Researcher: This site on CutA, a bacterial divalent-cation tolerance protein, mixes acidic loops with aromatic side chains. How does a nanobody satisfy carboxylates that give up water on binding while also covering the rings?

The target is MDAIIQVTTTGDDRNMMEKIGRIIVEQRLASCAQISGPFKSIYWWKGNIEETEEWSCILKSTKAHYEEIQNKIKELHSYDVPEIISVEINRTLPDYEQWVREETANH

The starting nanobody is QVQLVESGGGLVQAGGSLRLSCAASGFTFIRRTMYWYRQAPGKEREWVAAIGFLGDSAEYADSVKGRFTISRDNAKNTVYLQMNSLKPEDTAVYYCYVKRSDDYWGQGTQVTVSA

The predicted pose of the binder on its target:
Amino acid sequence: MDAIIQVTTTGDDRNMMEKIGRIIVEQRLASCAQISGPFKSIYWWKGNIEETEEWSCILKSTKAHYEEIQNKIKELHSYDVPEIISVEINRTLPDYEQWVREETANH
Amino acid sequence: QVQLVESGGGLVQAGGSLRLSCAASGFTFIRRTMYWYRQAPGKEREWVAAIGFLGDSAEYADSVKGRFTISRDNAKNTVYLQMNSLKPEDTAVYYCYVKRSDDYWGQGTQVTVSA
Repeated sequence: MDAIIQVTTTGDDRNMMEKIGRIIVEQRLASCAQISGPFKSIYWWKGNIEETEEWSCILKSTKAHYEEIQNKIKELHSYDVPEIISVEINRTLPDYEQWVREETANH
Repeated sequence: QVQLVESGGGLVQAGGSLRLSCAASGFTFIRRTMYWYRQAPGKEREWVAAIGFLGDSAEYADSVKGRFTISRDNAKNTVYLQMNSLKPEDTAVYYCYVKRSDDYWGQGTQVTVSA
């Protein structure tokens, strides 16, 4: 069966993260979106350490949807190069897995 | 609160130069492409120039290529538009623009080029 995945994206605008999550769930590309934050981000950027406030959007879906999820996030995100990463989930509660697959299937 | 404040507009004779500035605040400036647009009386707002977040990738509308230069100073959260060899058809209100969850526009600065 197609693997369950978790996709994460982050940004400096809570409303943007909510909009991304809502659209992706509405389009059946993910079964749910979880918005969290704010958190401090510390990173190197063009030779300087930057410290900013960010929010995350965490999505549950299947591996087959990844490329479409990535493309939609890129379309909606306002960063030139946003964080978009995926992990495969090795084990899930069986009923939760069924729900993820059902909600991201054709309707 | 996102703010974009343009300055540097004015009246100049054809062939002259002006430098526009846009001071930005309320968002992470270094993560985004910044844009200049302009709107002449009775015309639709049109894109003029864009500069990527690294400051090394600039694009221009055909009508201004070779005459205008966009740049940015990430330490000052400021984007610039150097306008040279100005023509009467460059007369417009010039706007700084950035997209976040919504579109954000400055109030604009008037550039008037007399014959």

Modeller: Every structure and effect on binding here is a computed prediction, not a measurement. Numbering is sequential along each chain, with no antibody scheme. All replacements are in the binder, whose loops CDR1, CDR2 and CDR3 face the target.

Researcher: What comes of arginine in place of Ile30, valine in place of Arg31, tyrosine in place of Arg32 and asparagine in place of Arg100?

Modeller: That trial scores far below the start, with no reliable docking. In CDR1, Ile30 originally lies against the target's Trp45 and Glu50, and Arg31 against its Tyr79. Arg32 and CDR3's Arg100 form salt bridges to target Asp12. The blame cannot be divided among the four.

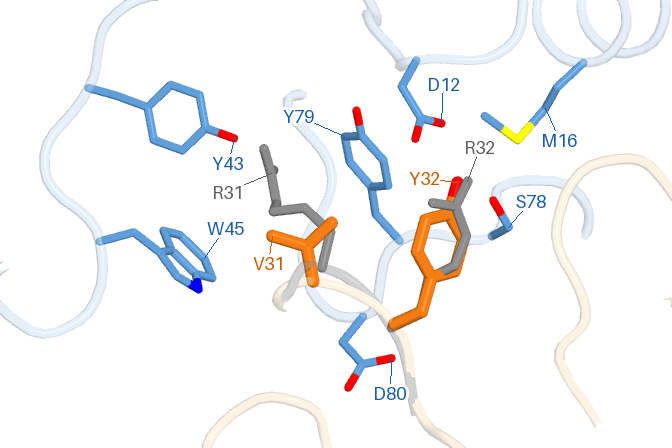
Valine at 31 and tyrosine at 32, overlaid on the earlier pose near target Asp12 and Tyr79, with old side chains gray, new ones orange and target residues blue. Throughout, dashed lines are the polar contacts of just the one model drawn; the text goes by what most predictions agree on, which may be fewer bonds.

Researcher: And threonine in place of Arg31 alone?

Modeller: It is expected to hurt greatly. Besides covering target Tyr79, Arg31 hydrogen-bonds to the backbone of the target's Asp80 and Val81. With threonine the complex becomes uncertain, perhaps because a short side chain cannot span that surface.

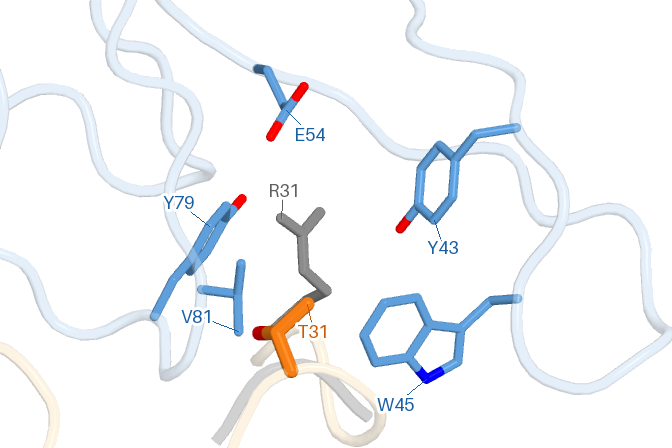
Threonine at 31 near target Tyr79 and Val81.

Researcher: Aspartate in place of Arg31?

Modeller: This scores far below the start too, without a trustworthy pose. Aspartate gives up arginine's reach and brings negative charge to an already acidic site.

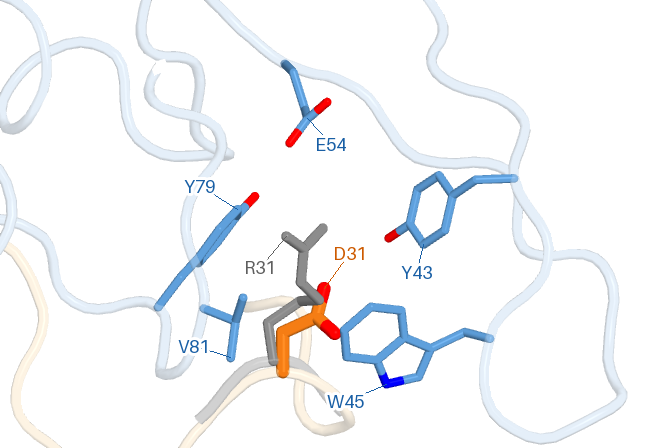
Aspartate at 31, overlaid on the earlier pose near target Glu54 and Tyr79.

Researcher: What about leucine in place of Thr28, in CDR1?

Modeller: It scores below the start. Threonine hydrogen-bonds to target Asp12 through both backbone and hydroxyl. Leucine keeps only the backbone bond, and its added contact with the target's Thr52 and Tyr79 apparently does not compensate.

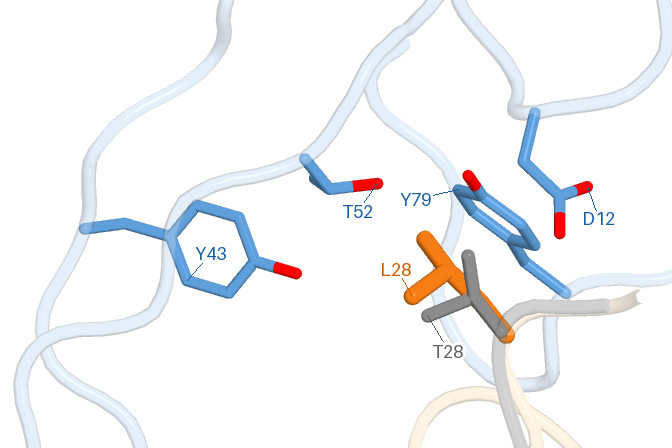
Leucine at 28 near target Asp12, Thr52 and Tyr79.

Researcher: Take leucine in place of Phe27, arginine in place of Ile30, isoleucine in place of Gly52 and proline in place of Leu54.

Modeller: Together they are expected to hurt badly, and no placement is convincing. Originally Phe27 in CDR1 grazes target Asp12. In CDR2, Gly52 grazes target Asp80, and Leu54's backbone bonds to target Lys46. Added bulk or altered loop shape could be responsible.

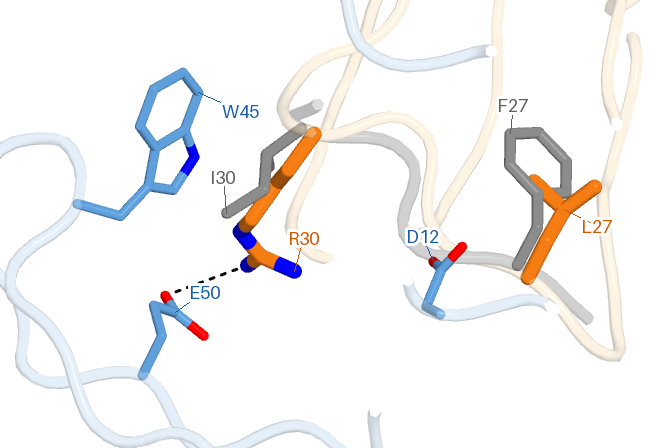
Arginine at 30 and leucine at 27 near target Asp12, Trp45 and Glu50.

Researcher: How does valine in place of Phe53, in CDR2, fare?

Modeller: It scores level with the start, which stays. The backbone bond to target Asp80 survives. Valine meets target Trp45 instead of Val81, which the binder's Leu54 now covers, and takes over Leu54's bond to target Lys46. The ring seems dispensable.

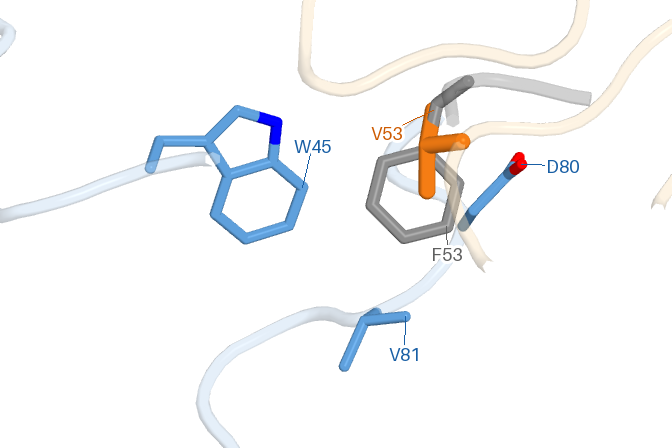
Valine at 53 near target Trp45, Asp80 and Val81.

Researcher: Suppose valine in place of Thr28, proline in place of Leu54, arginine in place of Lys99 and threonine in place of Arg100.

Modeller: No real change is expected, so the start stands. The hydroxyl bond at 28, steady contact at 54 and Arg100's salt bridges disappear. Meanwhile Arg99 in CDR3 bonds to the target's backbone from Glu75 to His77, and binder Asp56 pairs with target Lys46. Gains may offset losses.

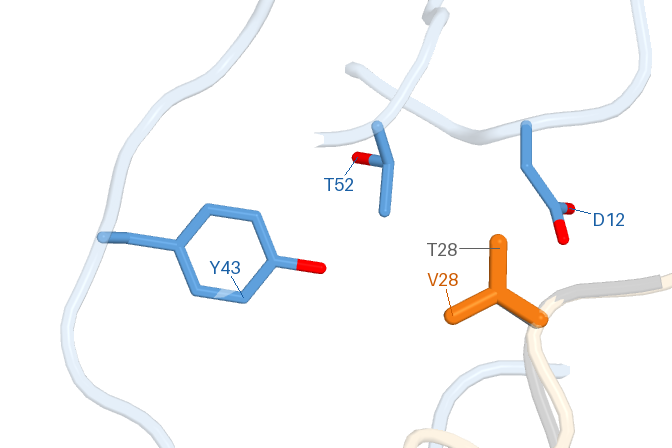
Valine at 28 near target Asp12 and Thr52.

Researcher: And asparagine in place of Thr28, valine in place of Ile30, arginine in place of Thr33 and tryptophan in place of Leu54?

Modeller: The combination scores below the start, and its position is unresolved. Thr33 in CDR1 normally holds target Asp80 with backbone and hydroxyl. Arginine might crowd that spot, but this trial isolates nothing.

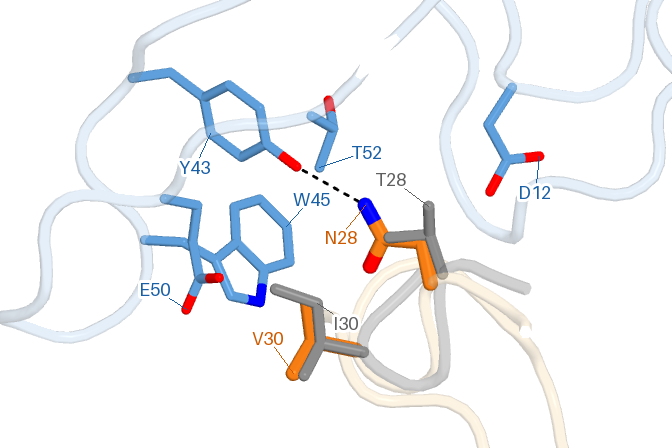
Asparagine at 28 and valine at 30 near target Asp12, Trp45 and Glu50.

Researcher: Asparagine in place of Phe27?

Modeller: That is expected to hurt, leaving no dependable pose. Phenylalanine's faint contact with target Asp12 does not explain this. The ring may support CDR1 from within.

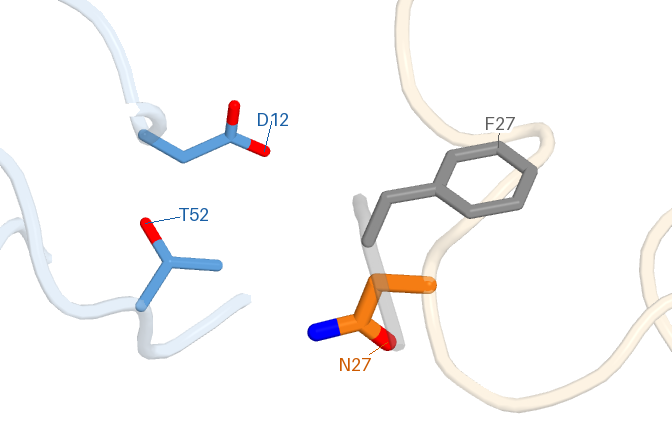
Asparagine at 27 near target Asp12 and Thr52.

Researcher: What does alanine in place of Arg31 do?

Modeller: It scores far below the start and docks unreliably. Alanine adds neither bulk nor charge, which suggests that losing arginine's reach and charge is damaging in itself.

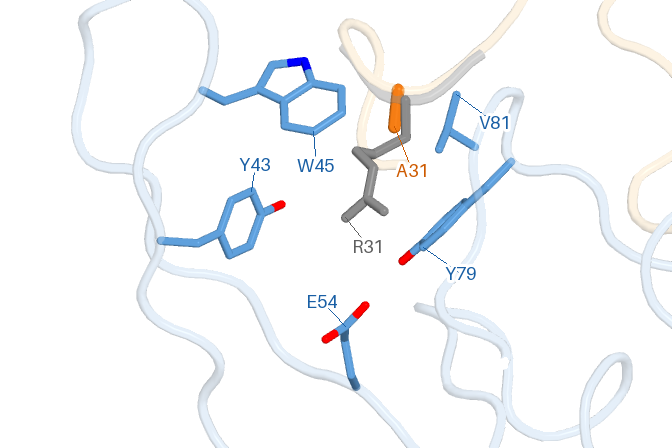
Alanine at 31, overlaid on the earlier pose near target Tyr79 and Val81.

Researcher: Histidine in place of Ser101, in CDR3?

Modeller: It is expected to hurt. Serine bonds twice to target Asp13 while nestling against the target's Asn15 and Met16. Histidine yields no settled arrangement, possibly because its ring is too large there.

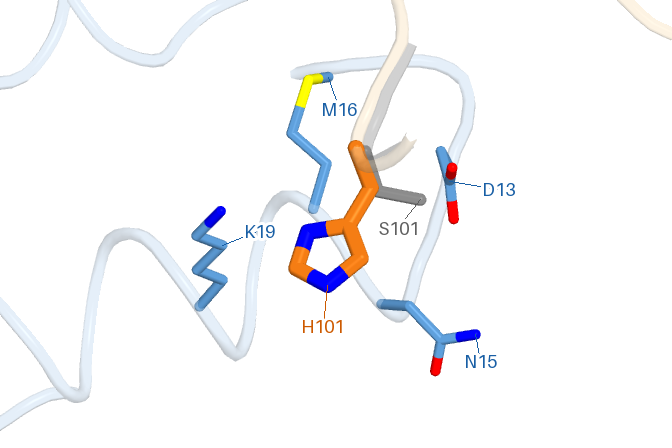
Histidine at 101 near target Asp13, Asn15 and Met16.

Researcher: How about tryptophan in place of Phe53?

Modeller: The score is about the same, and the start is retained. Tryptophan keeps the contacts with the target's Asp80 and Val81 and reaches its Trp45, but the extra surface brings no evident benefit.

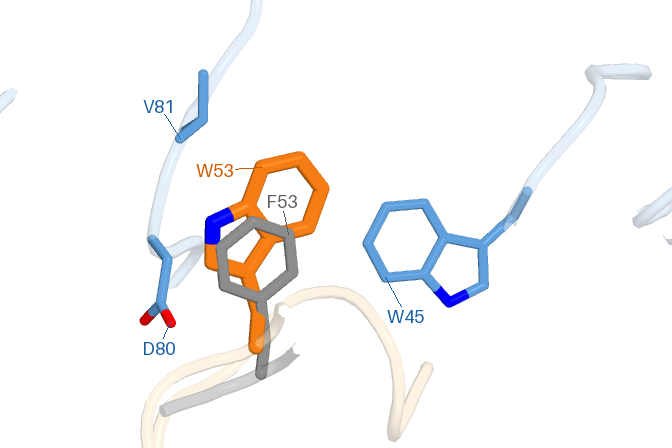
Tryptophan at 53 near target Trp45, Asp80 and Val81.

Researcher: Histidine in place of Ile30?

Modeller: This scores above the start and becomes the best design so far. Histidine retains isoleucine's contacts with the target's Trp45 and Glu50, and also rests against and hydrogen-bonds to its Tyr43. A polar ring plausibly suits this patch because it can both cover aromatics and partner a hydroxyl.

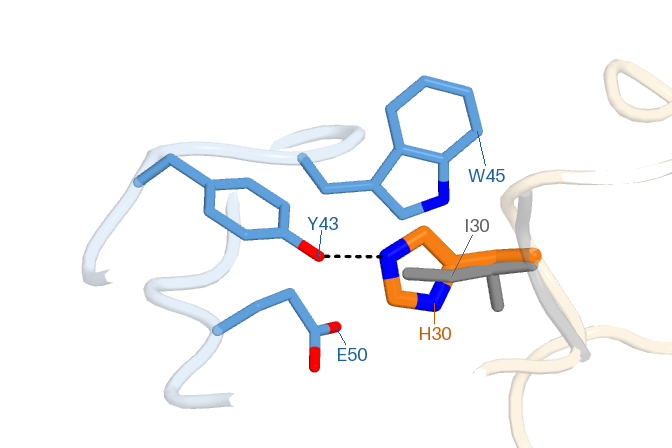
Histidine at 30 near target Tyr43, Trp45 and Glu50.

Researcher: On that design, tyrosine in place of Phe53?

Modeller: It scores even with the best design so far and is not kept. Both rings touch the target's Trp45, Asp80 and Val81, and the added hydroxyl finds no target partner.

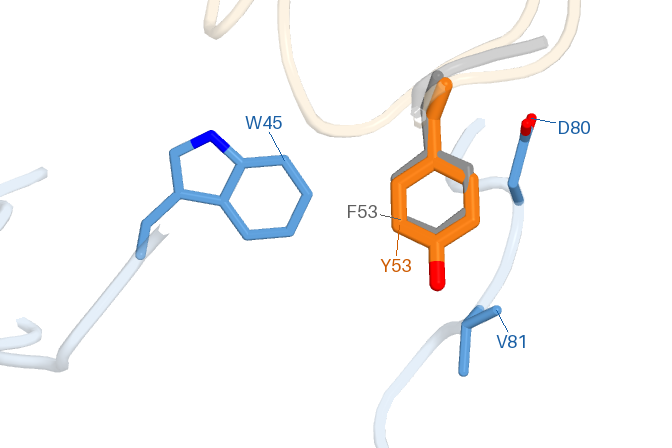
Tyrosine at 53 near target Trp45, Asp80 and Val81.

Researcher: Consider serine in place of Thr33, asparagine in place of Gly52, isoleucine in place of Leu54 and tryptophan in place of Tyr104.

Modeller: The set is expected to help, and all four carry forward. Ser33 preserves both bonds to target Asp80, which Asn52 only brushes. Ile54 keeps the bond to target Lys46 but loses contact with target Trp45. Position 104, in CDR3, makes no lasting contact either way. These contacts do not explain the gain.

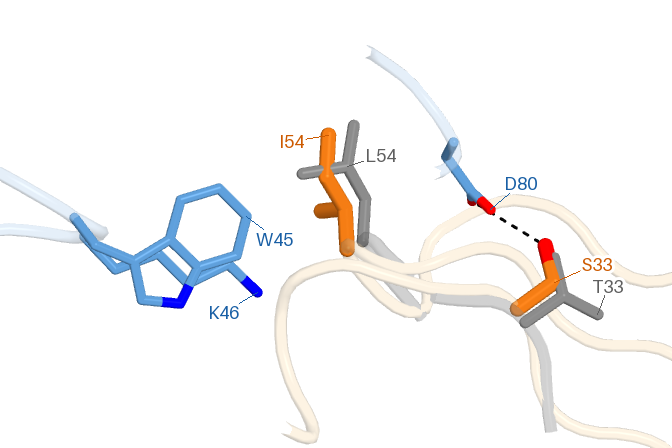
Isoleucine at 54 and serine at 33 near target Trp45, Lys46 and Asp80.

Researcher: What about proline in place of Arg32, tryptophan in place of Ser33, valine in place of Ile54 and glutamine in place of Lys99?

Modeller: That scores far below the best design so far. Proline loses Arg32's salt bridge to target Asp12 and hydrogen bond to target Ser78. Trp33 keeps a side-chain bond to target Asp80 but loses the backbone one. Val54 trades target Lys46 for Trp45, while Gln99 still bonds to the target's backbone. The CDR1 losses are plausible causes, though neither is isolated.

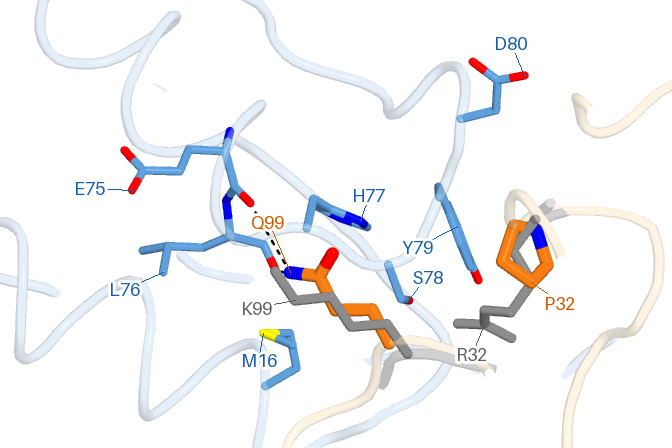
Proline at 32 and glutamine at 99 near target Glu75, Leu76, Ser78 and Tyr79.

Researcher: Glycine in place of Arg100?

Modeller: It scores above the best design so far and takes over. The salt bridges to the target's Asp12 and Asp13 vanish, and glycine makes only glancing contact, but binder Trp104 now lies against Asp13. Glycine may give CDR3 room to settle, and exposed salt bridges may barely repay the cost of shedding water.

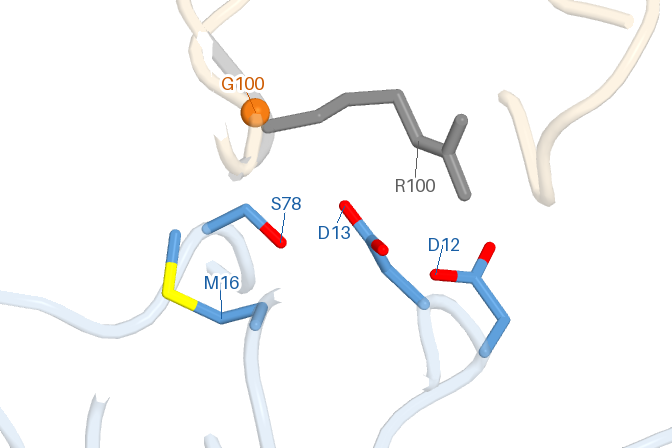
Glycine at 100 near target Asp12, Asp13, Met16 and Ser78.

Researcher: And serine in place of Arg31?

Modeller: A large loss is expected, with no credible pose, so arginine stays. In this design it forms a salt bridge with target Glu54 while covering target Tyr79. Serine, like the other short substitutes, presumably cannot do both.

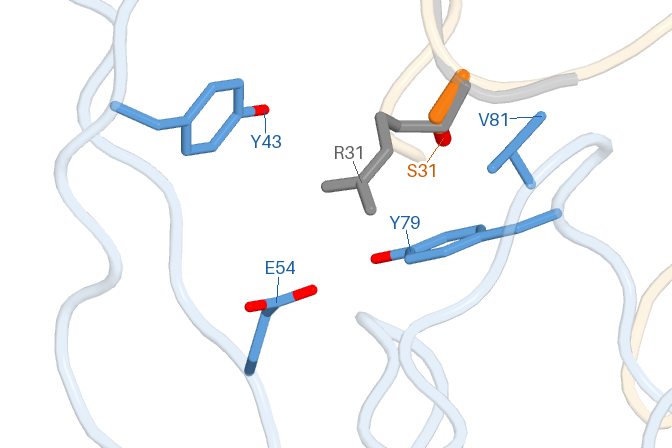
Serine at 31, overlaid on the earlier pose near target Glu54 and Tyr79.

Researcher: Glutamate in place of the binder's Ile54?

Modeller: It scores about the same and is not adopted. Isoleucine by now only skims the target's Trp45 and Lys46. Glutamate skims Lys46 without forming a salt bridge.

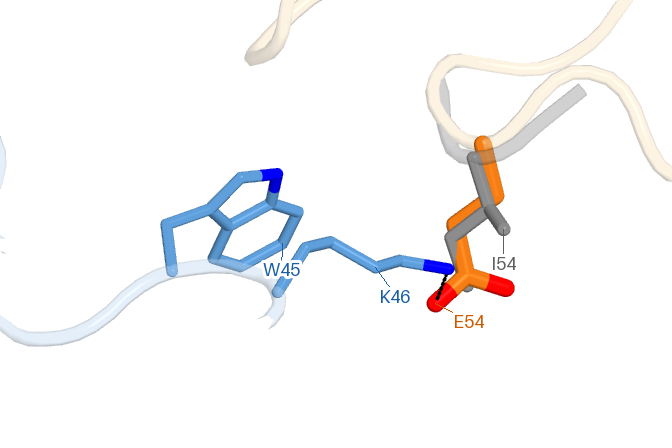
Glutamate at binder position 54 near target Trp45 and Lys46.

Researcher: Which design comes out best overall?

Modeller: The one carrying His30, Ser33, Asn52, Ile54, Gly100 and Trp104. It scores far above the start, with a confidently predicted interface.

Its sequence is QVQLVESGGGLVQAGGSLRLSCAASGFTFHRRSMYWYRQAPGKEREWVAAINFIGDSAEYADSVKGRFTISRDNAKNTVYLQMNSLKPEDTAVYYCYVKGSDDWWGQGTQVTVSA

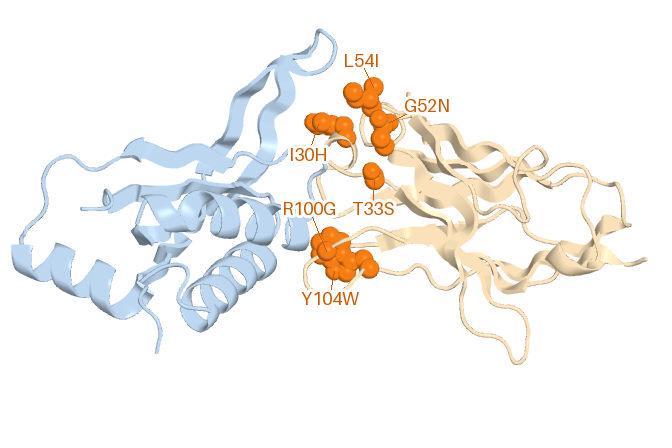
The final complex, with the target pale blue, the binder pale orange and side chains differing from the start as orange spheres.

Researcher: So what does this target want from a binder?

Modeller: The predictions favor an interface led by CDR1. Arg31 supplies length and charge for the target's Tyr79 and Glu54, Arg32 pairs with its Asp12, and His30 offers a polar ring to its Tyr43 and Trp45. Small hydroxyl side chains at binder positions 28, 33 and 101 meet the target's Asp12, Asp80 and Asp13 respectively, while Lys99 bonds to target backbone.

Binder position 53 accepts varied side chains that preserve its backbone bond to target Asp80, 54 is tolerant, and 100 does better with glycine than arginine. The predictions argue against shortening Arg31, putting asparagine at 27, or adding bulk at 28 or 101. Positive charge appears valuable at particular spots on this acidic site, rather than beside every carboxylate.